# Side-chain substitutions in a minibinder against a Bacillota HIT-like protein

A leucine one place from the end of the target chain sits among hydrophobic side chains from the starting binder's sheet and helix. The target is a HIT-like protein from Bacillota, possibly a single domain of it, and the binder has 69 residues.

Target sequence: MCLICDNQLFHGYTLFLYKHHGDKTELFHLDPTERAKFLEEMTIVAEAVSRAFGAEKINYELLGMGDAHLHWHLLPRVNGDIENYGNNGRGPVWWYPMEKMYSDDNKPSEEQLADMKSRLLE

Starting binder: QLAYRLFDIVDLKALPNGDRVVTIQAEDENGNPLGTIIKRLAAGSIRKEVVSAKLDFKDPRLQRAWERR

Here is the predicted structure of the unmutated complex.
Amino acid sequence: MCLICDNQLFHGYTLFLYKHHGDKTELFHLDPTERAKFLEEMTIVAEAVSRAFGAEKINYELLGMGDAHLHWHLLPRVNGDIENYGNNGRGPVWWYPMEKMYSDDNKPSEEQLADMKSRLLE
Amino acid sequence: QLAYRLFDIVDLKALPNGDRVVTIQAEDENGNPLGTIIKRLAAGSIRKEVVSAKLDFKDPRLQRAWERR
């Protein structure tokens, strides 16, 4: 399941969720065929995000310390997108201050959301 | 925090030449179906082709954004 995050500090920030809830919360819990399909689907979404938002790099996060459900964070990065963080903005996105990350200024408008959806569907 | 539903991948096929054919079920933010898109994705490149798109947009902003494509 592909979702657009309510936080758009990194414009195009997208989630890709494993379709089943249950005891399979690690990549190694998936049988090899299902795991390969999940990863290929994630890469298809990541390619779409990179194309749609002009990312210089995608940062991929699969963590699970909060919500254990398998979900990829797909973070489109461009040089200079954040200041005063890590090695010239090159620190792990997970460590960026939550109050800056989830500021109301980072919520997409309805017009922005429609544009983002259209770019990702195309 | 909130997130907006966009689509589910409902089928994925690899072609002999390495291209991928992906079938996408687009959704509104409540999970209601908007329709189906089939894409062909070129192997090793960002090039893609929308093979089929049968969408019922209820949001005129999304419809206008799609039509500009």

The binder's first strand pairs with the target's N-terminal strand, while its helix lies against the target's C-terminal helix. Every structure here is computed rather than measured, as is every call on whether binding rises, falls or holds. Each design is built on, and compared with, the best one so far, which I call the working design.

## Lys39→Leu

Lys39→Leu is predicted to make the binder far less potent. The lysine, on the binder's third strand, hydrogen-bonds to the backbone of target Leu120, Leu121 and Glu122, despite the like charge of target Arg51 nearby. Leucine's side chain cannot donate hydrogen bonds, and the variant has no reliable modelled placement. Capping the target's chain end probably outweighs the repulsion, so Lys39 stays.

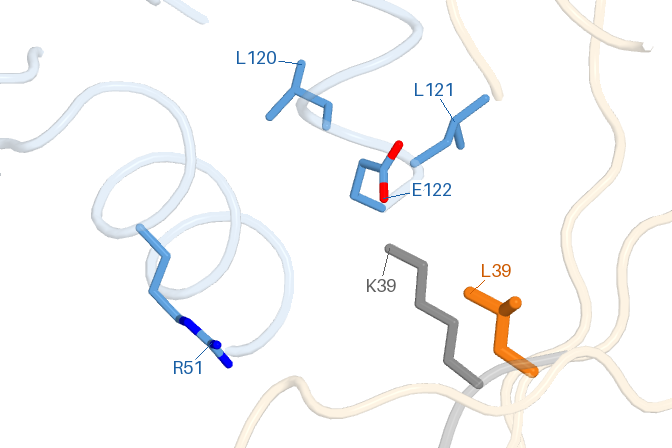
Lys39→Leu near target Arg51, Leu120, Leu121 and Glu122, with the old side chain gray, the new one orange and target residues blue. Dashes in these pictures mark polar contacts in a single prediction; only those that persist from model to model count as bonds in the text.

## Leu2→Glu and Arg69→Ile

Together, Leu2→Glu and Arg69→Ile are computed to be unfavorable for binding. Glu2, in the binder's opening loop, keeps the backbone hydrogen bond to target Asp6 but puts acid beside acid. At the binder's other end, Ile69 touches target Ser118 and Glu122 but cannot form arginine's salt bridge to Glu122. Either could account for the drop, and neither is kept.

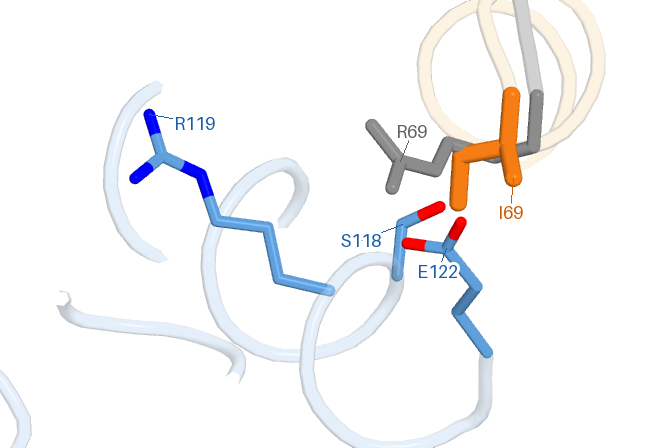
Arg69→Ile beside target Ser118, Arg119 and Glu122.

## Asp8→Pro and Arg61→Tyr

Asp8→Pro with Arg61→Tyr, both within the binding region, strongly disfavors predicted binding. Binder Asp8 rests against target Met1 from the first strand, which proline could distort. Arg61, on the binder's helix, forms salt bridges with target Glu110 and Glu111 that tyrosine cannot replace. The variant finds no dependable binding position, leaving the cause unresolved, and both substitutions are dropped.

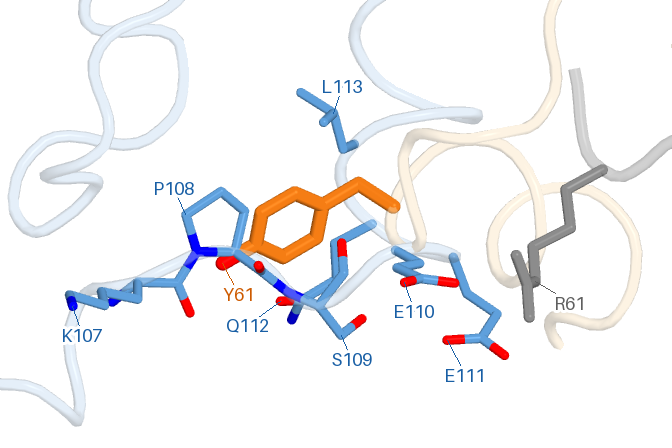
Arg61→Tyr, with the variant overlaid on the earlier pose, near target Glu110, Glu111 and Leu113.

## Gln1→Arg

With Gln1→Arg, the result is a tighter predicted binder than the working design. The binder's N-terminal glutamine only grazes target Asp6, and arginine makes no lasting contact, so local contacts don't explain the gain. Far away, binder Arg69 trades its salt bridge with target Glu122 for a hydrogen bond to Ser118 and contact with Arg119. This becomes the working design.

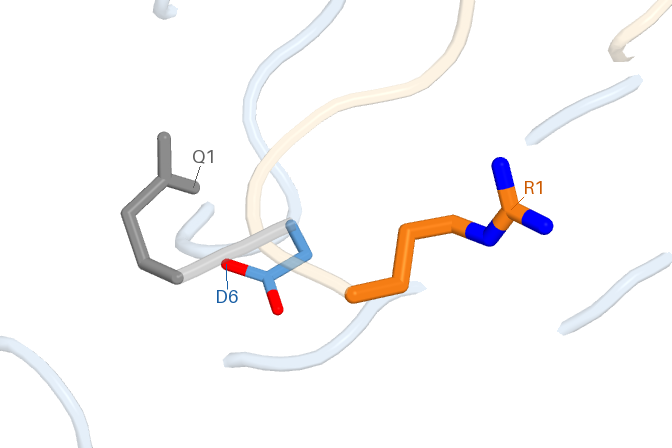
Gln1→Arg near target Asp6, with the old binder overlaid on the new pose.

## Ala3→Pro and Ile9→Tyr

With Ala3→Pro and Ile9→Tyr, predicted engagement with the target fades sharply. Both sit on the binder's first strand, where Ala3 touches target Leu3 and Ile9 lies against target Phe16 and Glu41. Proline may upset the strand's geometry, and tyrosine may be too bulky for isoleucine's space. No trustworthy bound arrangement emerges to test either idea, and the pair is discarded.

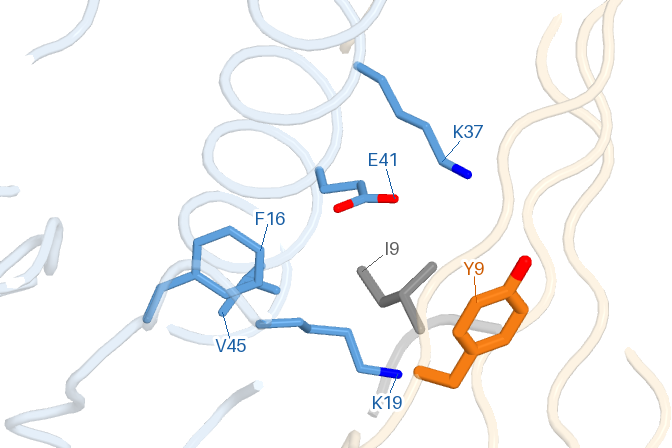
Ile9→Tyr among target Phe16, Lys19, Glu41 and Val45.

## Trp66→Phe

Trp66→Phe renders the binder less potent in the prediction. From the binder's helix, tryptophan covers target Leu121 and Glu122, whereas phenylalanine touches Ser118 and Leu121. Binder Phe57 also loses contact with target Leu121. The smaller ring seems to cover the end of the target helix less well, so tryptophan stays.

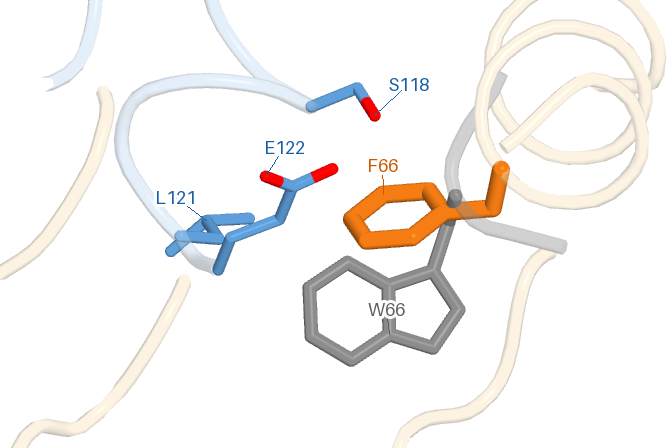
Trp66→Phe against target Ser118, Leu121 and Glu122.

## Arg20→His

Arg20→His is predicted to be unfavorable for binding. Arginine reaches from the binder's second strand to form salt bridges with target Glu40 and Glu47. Histidine, shorter and mostly uncharged, merely rests against Glu40. This acidic helix face probably prefers a long, positive side chain, and Arg20 is retained.

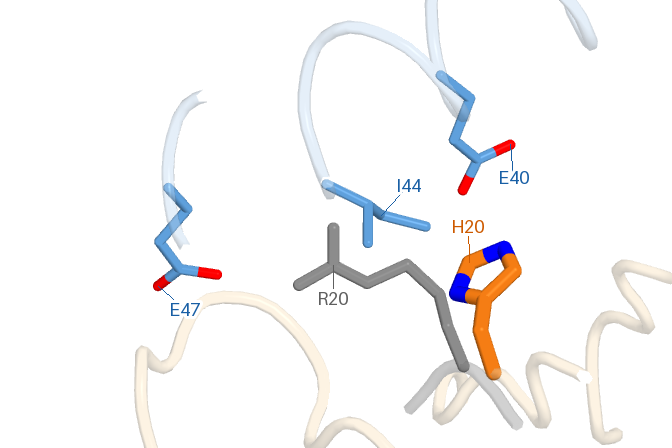
Arg20→His facing target Glu40, Ile44 and Glu47.

## Ile46→Ala and Lys48→Ser

Ile46→Ala with Lys48→Ser favors binding in the model. Binder position 46, in a loop, only brushes target Glu47 as isoleucine, and Glu47 and Arg51 as alanine. Lys48, on the binder's fourth strand, lies against target Glu122 but also against the like-charged Arg51, and serine hardly reaches either. Binder Arg69 regains its salt bridge with target Glu122. Relief of repulsion is a plausible reason, though neither substitution is tested alone. Both enter the working design.

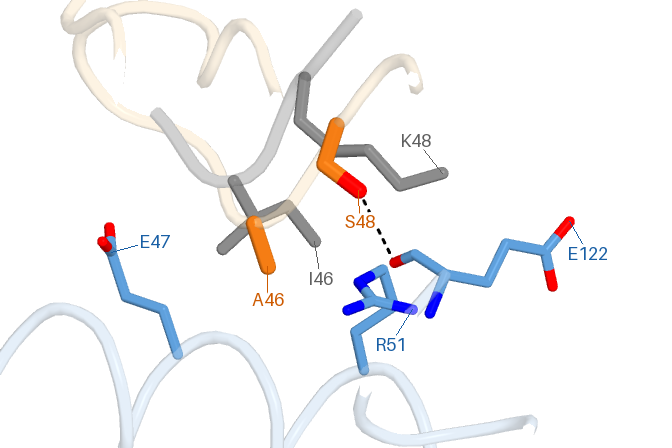
Ile46→Ala and Lys48→Ser near target Glu47, Arg51 and Glu122.

## Ile37→Leu and Arg69→Leu

Ile37→Leu plus Arg69→Leu gives a much looser predicted binder than the working design. On the binder's third strand, either residue at position 37 touches target Leu121. Leu69 keeps contact with target Glu122 but loses the salt bridge, along with arginine's reach to Ser118 and Arg119. The visible damage centers on the target's chain end, although leucine's different branching at 37 could contribute. Neither is carried forward.

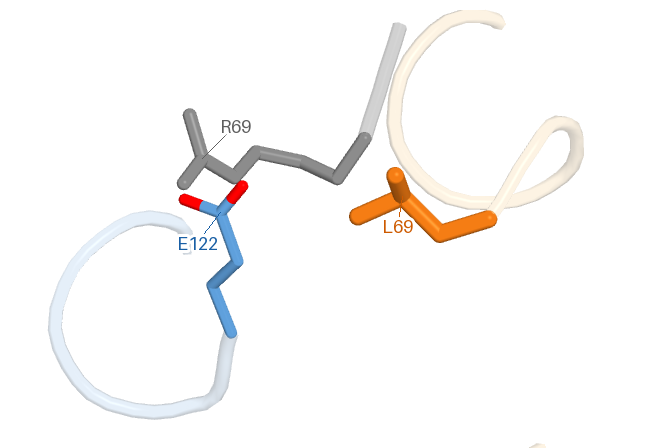
Arg69→Leu beside target Glu122, with the old binder overlaid on the new pose.

## Phe7→Tyr and Arg20→Gln

The Phe7→Tyr, Arg20→Gln variant's engagement with the target is expected to weaken. Tyr7 preserves the first strand's backbone pairing with target Cys2 and its contact with Val45, but loses Leu121, perhaps because a hydroxyl fits poorly in these greasy surroundings. Binder Gln20 offers target Glu40 a neutral hydrogen bond in place of a salt bridge, echoing the charge lost with histidine. The effects can't be separated, and the working design stands.

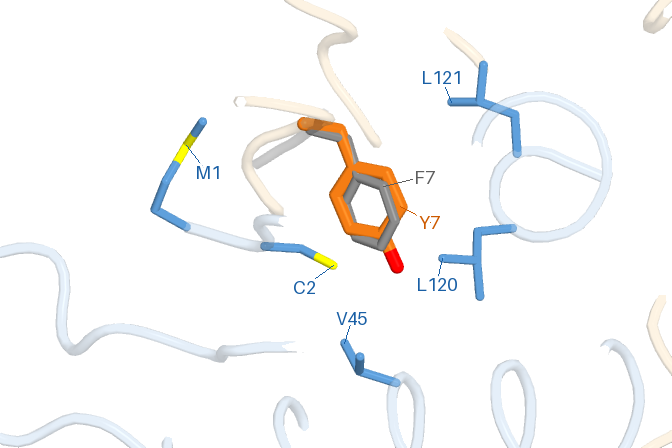
Phe7→Tyr among target Cys2, Val45, Leu120 and Leu121.

## Trp66→Tyr

Trp66→Tyr leaves the binder with lower predicted potency. Like phenylalanine, tyrosine touches target Ser118 and Leu121 and gives up Glu122. Binder Lys39 and Val50 also lose their packing against that glutamate. Since the single ring falls short with or without a hydroxyl, tryptophan's broader surface is probably what counts, and it stays.

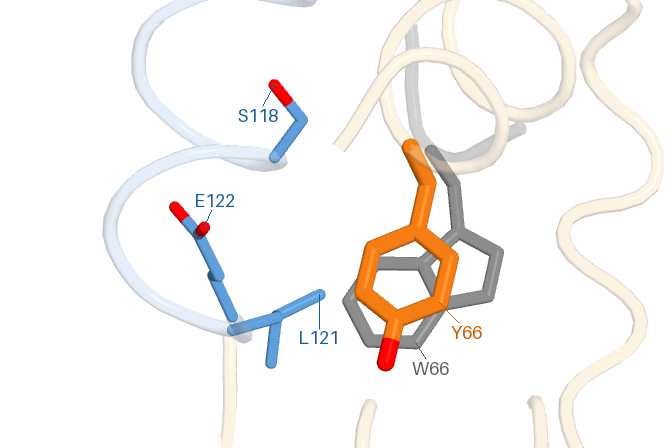
Trp66→Tyr against target Ser118, Leu121 and Glu122.

## Glu29→Ser and Leu62→Ala

Glu29→Ser with Leu62→Ala is computed to be highly unfavorable for binding. Serine removes a salt bridge from a binder loop to target Lys117. On the binder's helix, Leu62 nestles against target Ala114, Lys117 and Ser118, while alanine just skims Ala114. Binder Leu6 also shifts off target Leu120 and Leu121. Lost charge pairing and lost packing may both weaken the hold on this helix, and the pair is set aside.

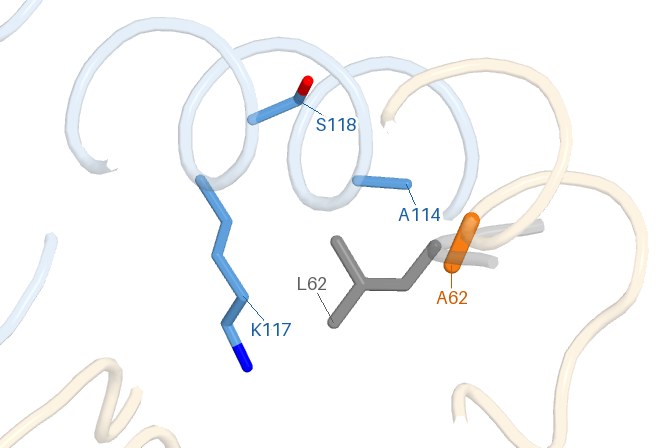
Leu62→Ala opposite target Ala114, Lys117 and Ser118.

## Arg1→Gln and Ala46→Thr

Arg1→Gln with Ala46→Thr favors predicted binding to the target. Binder position 1 returns to its starting residue, and either side chain only grazes target Asp6. Thr46 settles its loop against target Glu47, with its backbone hydrogen-bonding to Arg51, where alanine made only glancing contact. Binder Ile24 also reaches target Leu121. The contacts point toward threonine, but the comparison doesn't isolate it. Both go into the working design.

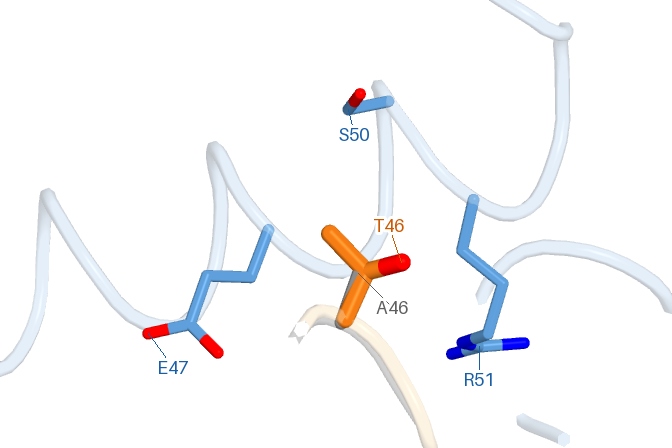
Ala46→Thr beside target Glu47, Ser50 and Arg51.

## Tyr4→Trp and Arg69→Tyr

Combining Tyr4→Trp and Arg69→Tyr yields a far looser binder than the working design, as modelled. On the binder's first strand, Trp4 keeps the backbone bond to target Ile4 and still touches Cys5, Asp6, Pro108 and Leu113, but no longer packs against Ile4. Binder Tyr69 leaves target Ser118, Arg119 and Glu122 for Leu15. Losing the terminal salt bridge may matter again, though Arg69 is never replaced on its own. Both substitutions are dropped.

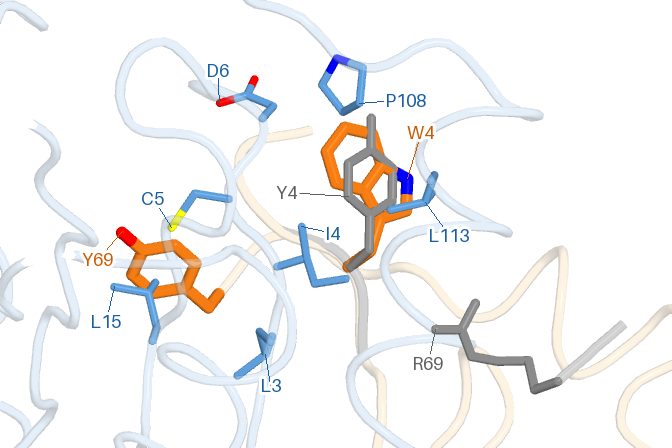
Tyr4→Trp and Arg69→Tyr with target Ile4, Asp6, Leu15, Pro108 and Leu113.

## Ala65→Glu

The Ala65→Glu variant's predicted engagement with the target falls steeply. Alanine on the binder's helix sits against target Ala114, whereas glutamate finds no stable partner. Binder Ile24, Thr46 and Val50 lose contacts too. A long, charged side chain probably doesn't fit where the helices come so close, so alanine remains.

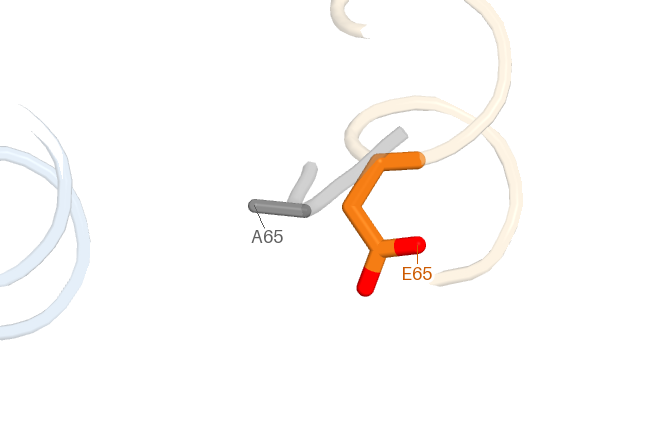
Ala65→Glu, with the old binder overlaid on the new pose and no target residue close enough to draw.

## Phe57→Leu

Phe57→Leu is predicted to render the binder much less potent. From the loop before the binder's helix, phenylalanine touches target Leu121, and leucine touches both Leu121 and Glu122, so the local contacts don't explain such a large drop. Binder Ile24 loses target Leu121 and Val50 loses Glu122, suggesting that the ring helps position its neighbors. Phe57 is kept.

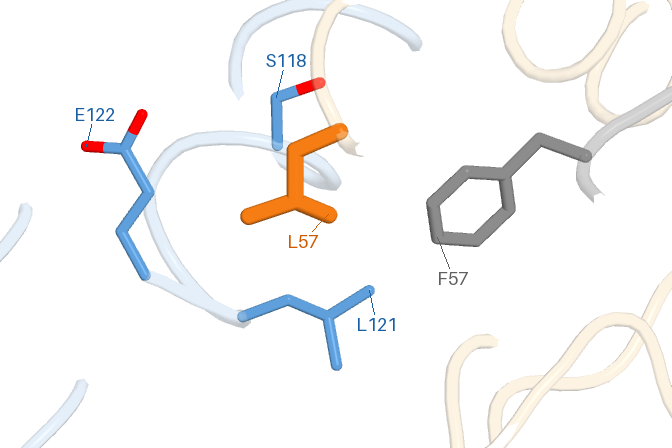
Phe57→Leu near target Ser118, Leu121 and Glu122, with the old binder overlaid on the new pose.

## Leu6→Ile and Phe7→Trp

Leu6→Ile with Phe7→Trp is strongly unfavorable for predicted binding. Both first-strand residues keep their backbone bonds to target Cys2. However, Ile6 gives up target Leu120 and Leu121 while picking up Cys2, Leu3 and Ile4, and Trp7 exchanges target Val45 for Ala48. Side-chain shape here evidently matters beyond hydrophobicity, though either substitution could be responsible. The working design is unchanged.

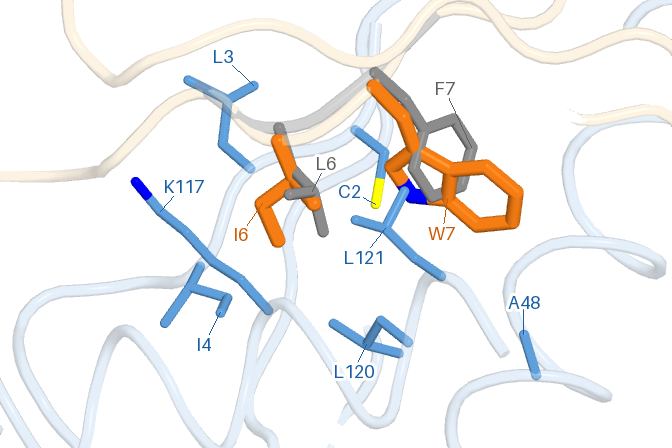
Leu6→Ile and Phe7→Trp among target Cys2, Ile4, Ala48, Leu120 and Leu121.

## Phe57→Val and Arg61→Lys

Phe57→Val with Arg61→Lys, within the binding region, heavily disfavors computed binding. Binder Val57 falls short of target Leu121, and binder Leu6 and Ile24 lose it as well. Lys61 keeps the positive charge but only touches target Glu110, without arginine's salt bridges to Glu110 and Glu111. Shrinking Phe57 was already costly alone, so lysine's share is unclear. Neither is adopted.

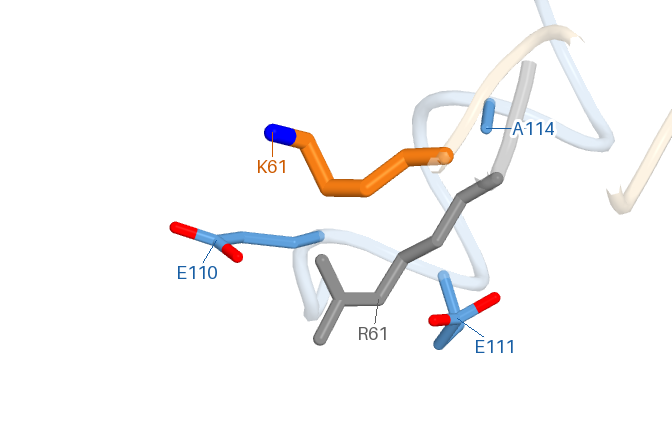
Arg61→Lys near target Glu110, Glu111 and Ala114.

## What the target wants from a binder

The best design overall differs from the start only by Ile46→Thr and Lys48→Ser. Its predicted binding is far better, and its interface is modelled with confidence.

Final binder: QLAYRLFDIVDLKALPNGDRVVTIQAEDENGNPLGTIIKRLAAGSTRSEVVSAKLDFKDPRLQRAWERR

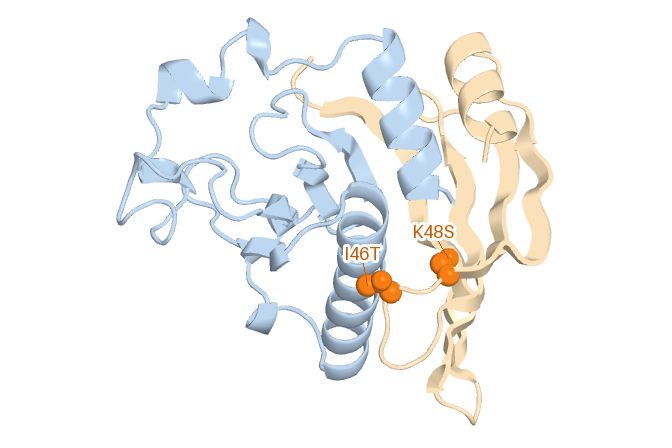
The final complex, with the target pale blue, the binder pale orange and the side chains that differ from the start as orange spheres.

The predictions favor an intact first strand, with binder Leu2, Tyr4, Leu6 and Phe7 pairing through their backbones with target Asp6, Ile4 and Cys2. They also favor a snug hydrophobic shell around target Leu121, built from binder Leu6, Phe7, Ile24, Ile37, Phe57 and Trp66. Single substitutions support large aromatics at 57 and 66. Where the helices meet, the preferred binder has leucine at 62 and a small residue at 65.

Around that core, the predictions favor binder Lys39 bonding to the target's terminal backbone and Arg20 facing target Glu40 and Glu47. Evidence from paired substitutions alone supports binder Arg61 at target Glu110 and Glu111, Arg69 at Glu122, Glu29 at Lys117, and the small polar Thr46 and Ser48 near Arg51.

The modelled results argue against smaller side chains at binder positions 57 and 66, glutamate at 65, and removing the charge at 20 or 39. More tentatively, they also discourage proline or extra bulk in the first strand, and a positive side chain at 48, beside target Arg51.